Student: How does a binder grip a patch where greasy side chains lie among charged ones, spread over a helix and a neighboring strand? The target is an ArsC family transcriptional regulator from Campylobacter, and the binder is a nanobody.

Target sequence: MKLYGIKNCNSVKKAMIALEKFNFEFLDIKKIDKEILSSWLKQKTFEELINTNGTTAKKLALTKDKLKNLNKEELENLILENPSIIKRPVVEFKNEIFVSKEYEKLL

Starting nanobody: QVQLVETGGGLVQPGGSLRLSCTASGFTFSSYNMYWVRQAPGKGLEWLSEISSSGGSTSYADSVKGRFTISRDNAKNTLYLQMNSLQPDDTAVYFCAKLRDADDTSIGHFFYWGQGTQVTVSS

Modelled complex:
Amino acid sequence: MKLYGIKNCNSVKKAMIALEKFNFEFLDIKKIDKEILSSWLKQKTFEELINTNGTTAKKLALTKDKLKNLNKEELENLILENPSIIKRPVVEFKNEIFVSKEYEKLL
Amino acid sequence: QVQLVETGGGLVQPGGSLRLSCTASGFTFSSYNMYWVRQAPGKGLEWLSEISSSGGSTSYADSVKGRFTISRDNAKNTLYLQMNSLQPDDTAVYFCAKLRDADDTSIGHFFYWGQGTQVTVSS
């Protein structure tokens, strides 16, 4: 199991405690590369992966309509340049990813 | 060696109160955020509360907000949990926890745990 997040994030801390029994690897979500992000986008839409309500999303004036008008390359570049807009945590287990509270399905 | 020892558990009636204590040693207590966590019978770990290293900032799970109060005394290396309005579903083993330093490990065992103290809420 891999858990991608930011340790100072409350939703990530809750997940780390709930998933303790899995002995997961913790990874900094801000350090993901294009290959990791592309693999996540094979399983989740950008609407499922992106938090449009956070401070970074508001600073960038990101709306669901704006995101729909970006092509794949533009979306990936936006996310890689602003990784804090990704919903946290992203949990990878047995080749599946679980975004935000979806990890609760593993409990 | 990091050690966390929880005390103050016991049997209490519904609506009652308990105060848990956690004595810390083997690290600079005042430099770390501290956590309360519980495990109900046959269930997983539930995060309850966090307090900042200075005690200036606190947060709570919705299940305990307004009933439980986290506090710390850095001069005594002690963490506290005041539990009010206890109900039968608060029955659990209660642990205090410390996050391990990022450089200690990237795989598993992210928290140091105490041995826990049993809280039983029953009429």

Tutor: It has to cover nonpolar surface while leaving charges and backbone groups with partners or water. Every structure and binding effect we discuss is computed, not measured. Numbering runs sequentially along each chain, without an antibody scheme.

Initially, the nanobody's CDR3 loop pairs with the backbone of target F24 and F26, while its F110 and F111 meet target M16. Framework residues cover target I17 and E20. Each candidate is built on the best design so far, the parent.

Student: What's the binding verdict on S106N with G108F?

Tutor: Unfavorable: weaker predicted binding, so the parent stays. Binder S106 and G108 hydrogen-bond, backbone to backbone, with target F26 and F24 respectively. The candidate cannot be placed reliably. A ring replacing glycine may crowd the strand, but neither mutation is tested alone here.

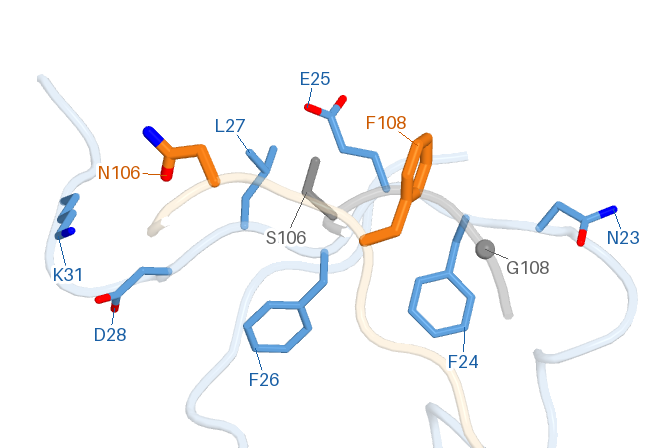
G108F and S106N, laid onto the parent's pose near target F24 to D28, with old side chains gray, new ones orange and target residues blue. In every panel, a dashed line is a polar contact in that particular model; the discussion ignores those that don't recur across predictions.

Student: Does the E50D candidate bind more tightly than the parent?

Tutor: Yes, more tightly in the prediction, and it becomes the parent. Either acid at this CDR2 position forms a salt bridge with target K13. Binder W47 gains contact with that lysine, while F111 loses target M16. The shorter aspartate may seat the lysine better, though the contacts hardly settle it.

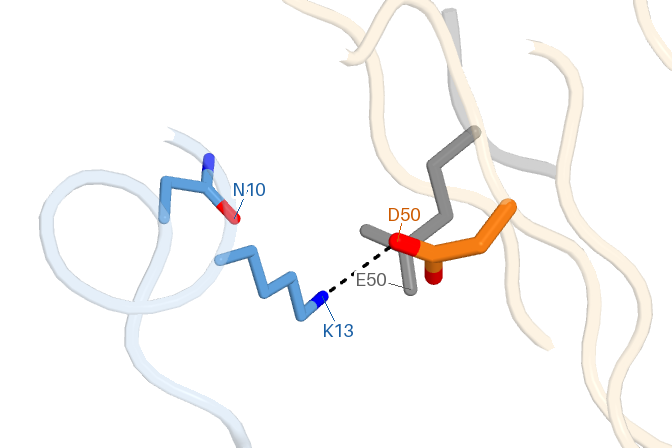
E50D beside target N10 and K13.

Student: Is A102Y with H109S likely to gain or lose affinity?

Tutor: It is predicted to gain a great deal, and both mutations carry forward. In CDR3, A102 has no lasting contact, whereas Y102 lies against target K7, M16 and F26 and hydrogen-bonds to K7 through its backbone. Binder D104 also engages target D28 and K31, although some packing at N10 and K13 goes. Residue 109 only grazes the target either way, so tyrosine covering nonpolar surface is a plausible but unisolated cause.

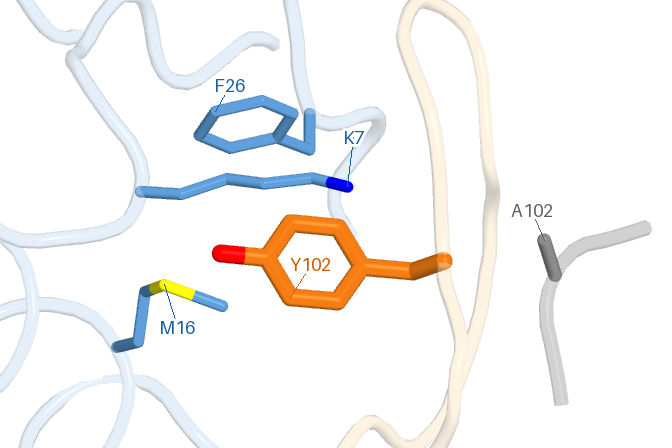
A102Y with target K7, M16 and F26.

Student: Does G108Q with F111V strengthen or weaken the complex?

Tutor: It greatly weakens the modelled complex and is dropped. The parent's G108 pairs with target F24, and its F111 covers target M16 and I17. No trustworthy arrangement emerges for the candidate, so crowding at the strand and lost coverage of the helix are only possibilities.

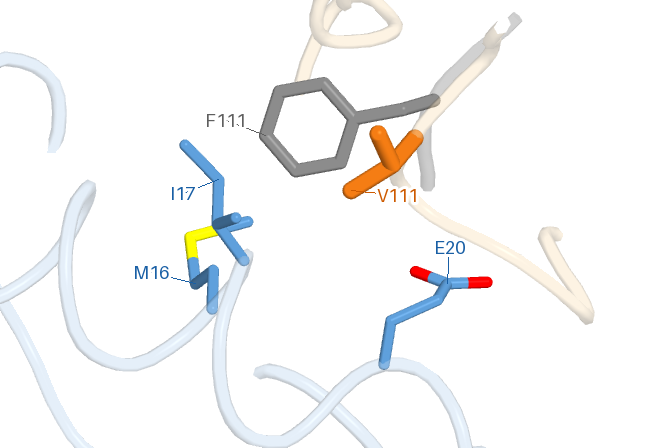
F111V with target M16, I17 and E20.

Student: Is D50E with D103S predicted to be the better binder?

Tutor: No, predicted far worse, so the parent stands. E50 keeps the salt bridge to target K13 and adds packing there. In CDR3, S103 gives up the aspartate's faint contact with target K7 and F26, and T105 loses target L27. These modest changes don't explain so large a drop.

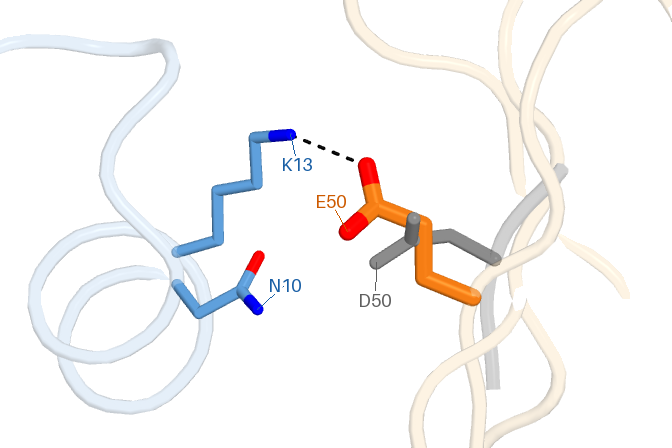
D50E beside target N10 and K13.

Student: What's the verdict on T105R with F111I?

Tutor: Indifferent: no real change in predicted binding, and neither is kept. Like threonine, R105 pairs with the backbone of target F26 and rests against L27. I111 keeps target I17 and exchanges M16 for packing and a backbone hydrogen bond to E20, which may offset the missing ring.

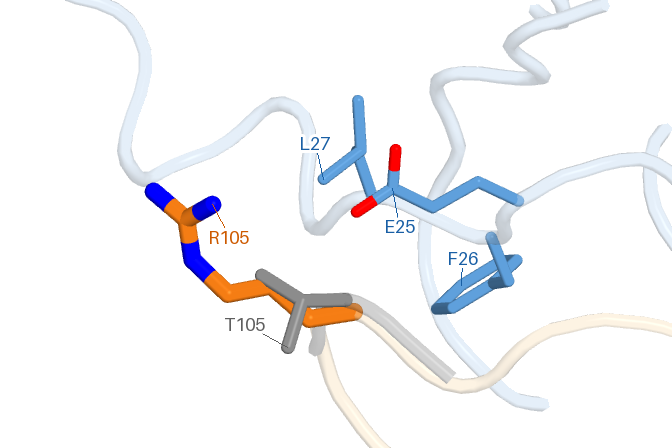
T105R with target E25, F26 and L27.

Student: Does S59P with D104G bind more tightly than the parent?

Tutor: No, far less tightly by prediction, so it is set aside. Residue 59, in CDR2, stays peripheral. G104 loses the aspartate's contacts with target D28 and its salt bridge to K31, and binder Y102 lets go of target K7 and M16. Losing that anchor may loosen the loop, though the proline could contribute.

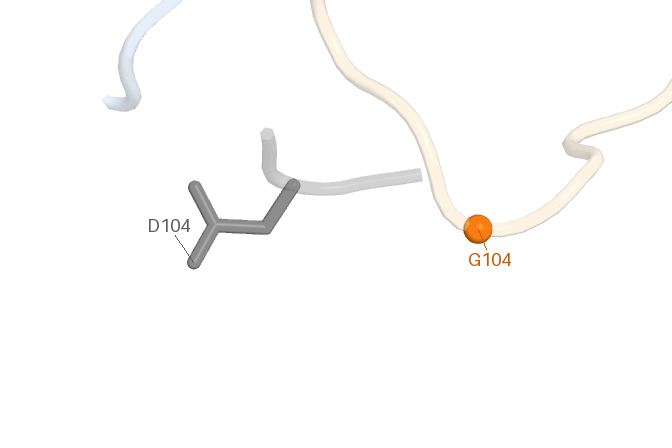
D104G, with the parent laid onto the candidate's pose and no target residue near enough to draw.

Student: Is F111L likely to gain or lose affinity?

Tutor: A large loss is expected, and the parent stays. Leucine holds target I17 but not M16, and binder Y102 loses target M16, F26 and its bond to K7. Added contacts at target N10 and K13 apparently cannot compensate. Since the isoleucine candidate holds up, side-chain shape may matter more than aromaticity itself.

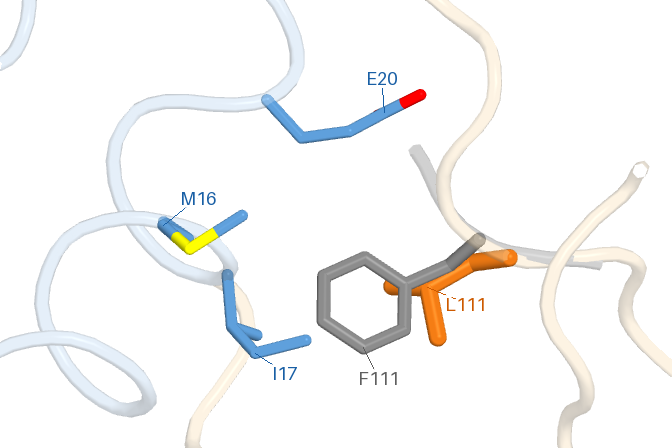
F111L with target M16, I17 and E20.

Student: Does T105G with S109H strengthen or weaken the complex?

Tutor: It strengthens the predicted complex, giving a new parent. G105 keeps the backbone bond to target F26 but no longer touches L27, and H109 brushes target E20 as serine does. Binder L45, W47 and D50 gain packing on target I17, N10 and K13 respectively. Glycine's flexibility might let the nanobody settle better, but the credit belongs to the pair.

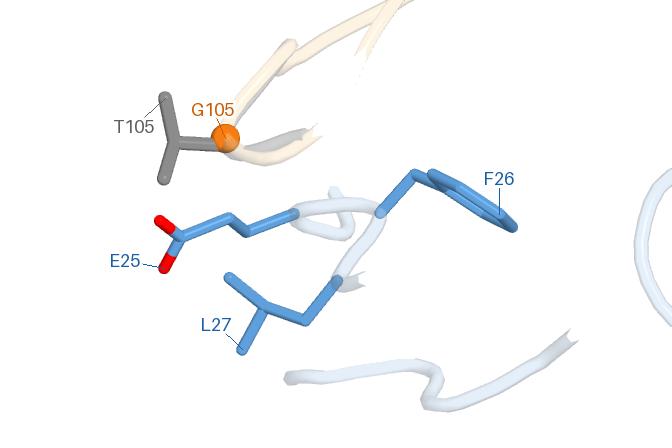
T105G with target E25, F26 and L27.

Student: Is S106N alone predicted to be the better binder?

Tutor: No, predicted much worse, so serine stays. Asparagine retains the backbone pairing with target F26 and adds a side-chain bond to that backbone. However, binder Y102 loses its bond to target K7 and contact with M16, and W47 shifts from target K14 to K13. The new bond may come at the expense of the surrounding fit.

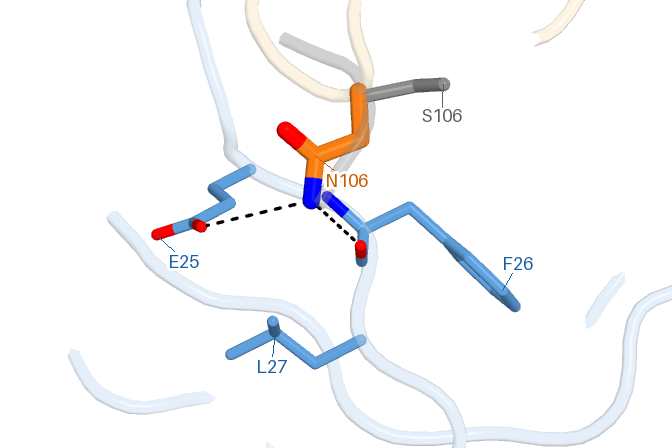
S106N with target E25, F26 and L27.

Student: What's the binding verdict on S106Y?

Tutor: Indifferent: computed binding is about the same, and the parent remains. The backbone bond to target F26 persists, while binder H109 picks up target E20 and N23. The tyrosine ring finds no partner, suggesting that bulk has room here when it stays clear of the interface.

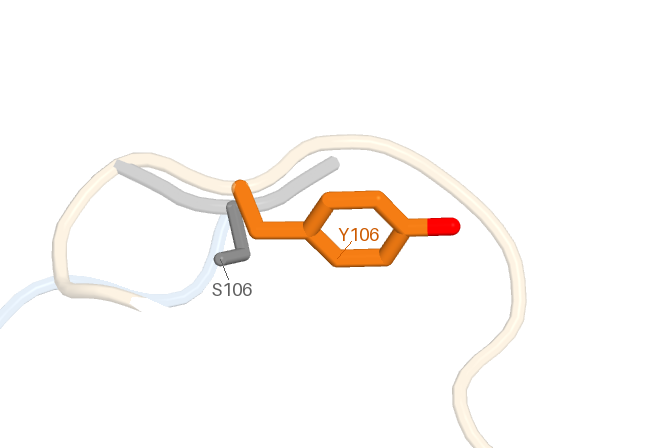
S106Y, with no target residue near enough to draw.

Student: Does D104Q with F110I bind more tightly?

Tutor: No, far less tightly in the model, and both are discarded. Neutral Q104 still bonds to the backbone of target D28, but its packing moves to L27 and the K31 salt bridge disappears. I110 reaches target F24 alone, where phenylalanine also spans M16 and F26. Either the lost charge or the reduced coverage could be responsible.

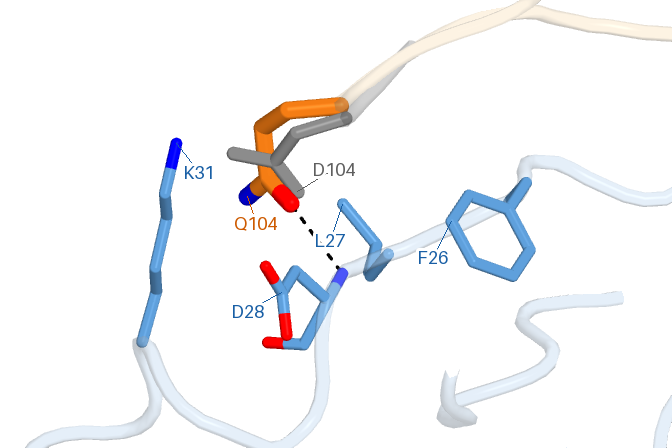
D104Q with target F26, L27, D28 and K31.

Student: Is Y102A likely to gain or lose affinity?

Tutor: It is predicted to lose heavily, so tyrosine stays. Alanine preserves the backbone bond to target K7 but none of the packing against K7, M16 and F26. Binder D104 also loses its salt bridge to target K31. This isolates the tyrosine side chain, which seems both to cover the patch and to steady the loop.

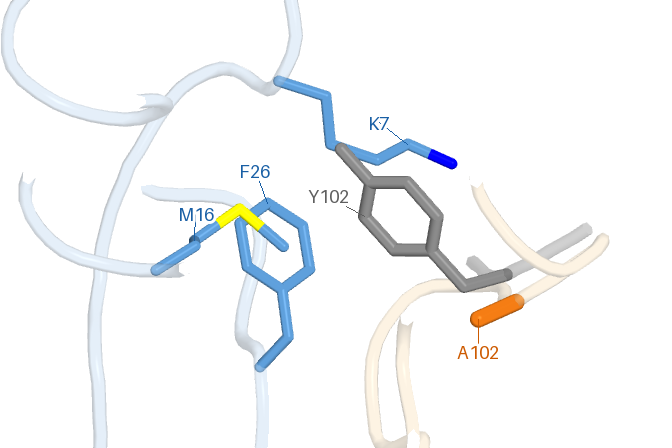
Y102A with target K7, M16 and F26.

Student: Does F111A strengthen or weaken the complex?

Tutor: It sharply weakens the computed complex and is not kept. Alanine gives up target M16 and I17 and merely skims E20. Binder L45 also leaves I17, though W113 gains it, and Y102 loses its bond to target K7. A methyl group is probably too small to cover this face of the helix.

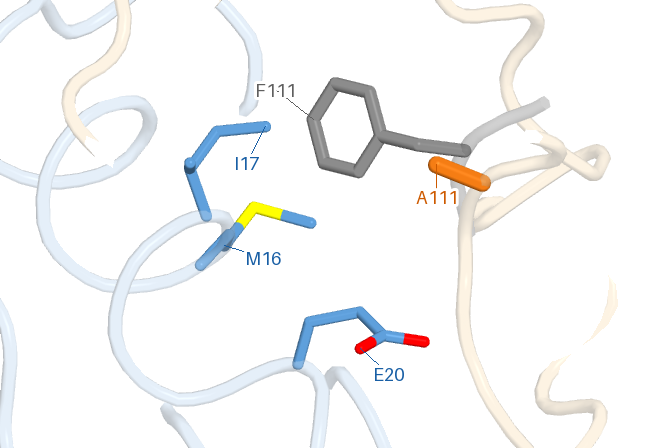
F111A with target M16, I17 and E20.

Student: Is L99Y predicted to be the better binder?

Tutor: No, predicted worse, and the parent holds. At this CDR3 position, tyrosine presses against target M16, which leucine scarcely reaches. But framework W113 loses its hydrogen bond and packing with target E20, and L45 loses target I17. The larger ring may prop the framework away from the helix.

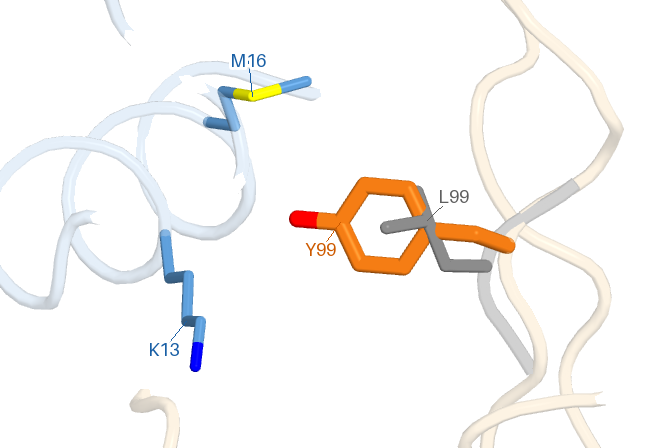
L99Y beside target K13 and M16.

Student: What's the verdict on I107A?

Tutor: Unfavorable: much weaker predicted binding, so isoleucine stays. Both residues touch target E25, and binder H109 even gains contacts with target E20, so the contacts leave this unexplained. Isoleucine's preference for an extended backbone might help CDR3 lie along the target strand.

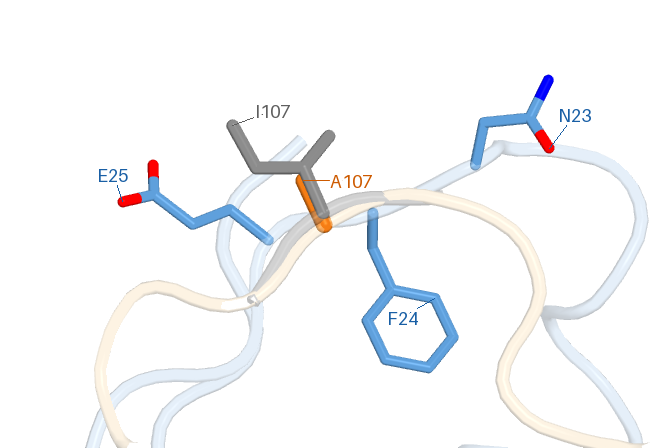
I107A with target N23, F24 and E25.

Student: Does F110R bind more tightly than the parent?

Tutor: No, it is expected to bind far less tightly and is dropped. Arginine stays against target F24 and bonds to its backbone, while its own backbone bonds to target E20. Phenylalanine's contacts with target M16 and F26 vanish, as with isoleucine. Polar bonds seem a poor exchange for that nonpolar coverage.

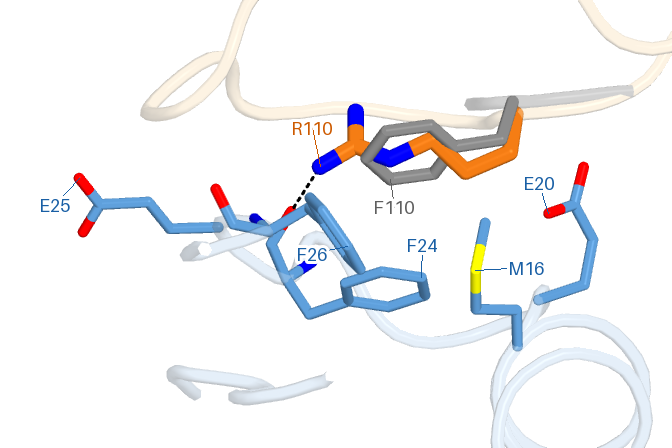
F110R with target M16, E20, F24, E25 and F26.

Student: Is Y35E with I107F likely to gain or lose affinity?

Tutor: A large loss is predicted, leaving the parent in place. Its Y35, in CDR1, lightly touches target K13 and I17, and its I107 rests on target E25. The candidate has no dependable bound structure. An acid near nonpolar surface or an ill-fitting ring could each hurt, but their effects can't be separated.

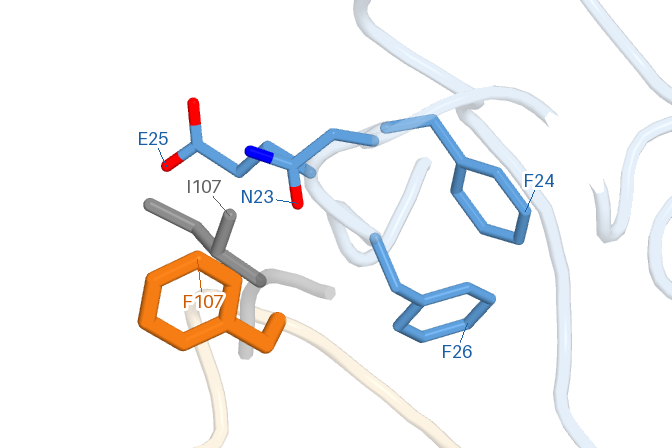
I107F, laid onto the parent's pose beside target N23, F24, E25 and F26.

Student: Which design comes out best overall?

Tutor: The one carrying E50D, A102Y and T105G, with position 109 back at its starting histidine. Its predicted binding is far better than the starting nanobody's, and its interface is modelled with confidence.

Its sequence: QVQLVETGGGLVQPGGSLRLSCTASGFTFSSYNMYWVRQAPGKGLEWLSDISSSGGSTSYADSVKGRFTISRDNAKNTLYLQMNSLQPDDTAVYFCAKLRDYDDGSIGHFFYWGQGTQVTVSS

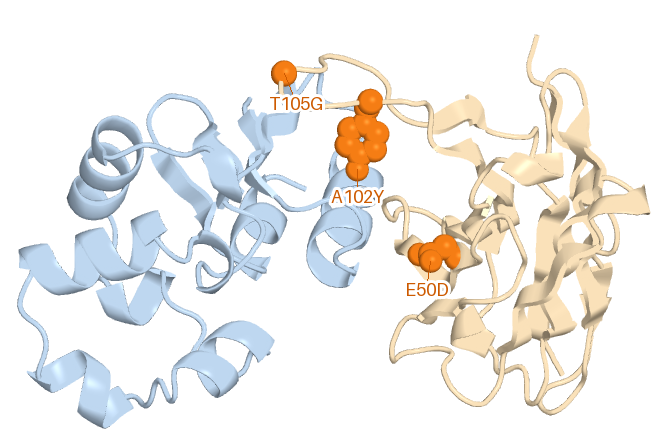
The whole final complex, with the target pale blue, the binder pale orange and side chains that differ from the start as orange spheres.

Student: So what does this target want from a binder?

Tutor: The predictions favor broad nonpolar coverage of target M16, I17, F24 and F26 by binder Y102, F110 and F111. Isoleucine is tolerated at 111 alongside T105R, but leucine and alanine are not. They also favor a CDR3 backbone paired with the target strand through G105, S106 and G108, with isoleucine at 107.

Around that core, the preferred design places short acids, D50 and D104, against target K13 and K31. Framework V37, L45 and W47 cover target I17, and W113 bonds to target E20.

The predictions argue against shrinking the ring at 102, putting arginine at 110, or using alanine at 107, asparagine at 106 or tyrosine at 99. Enlarging G108 and removing the charge at 104 also look risky, though that evidence comes only from paired mutations. Above all, they disfavor adding a local contact at the cost of the packing around it.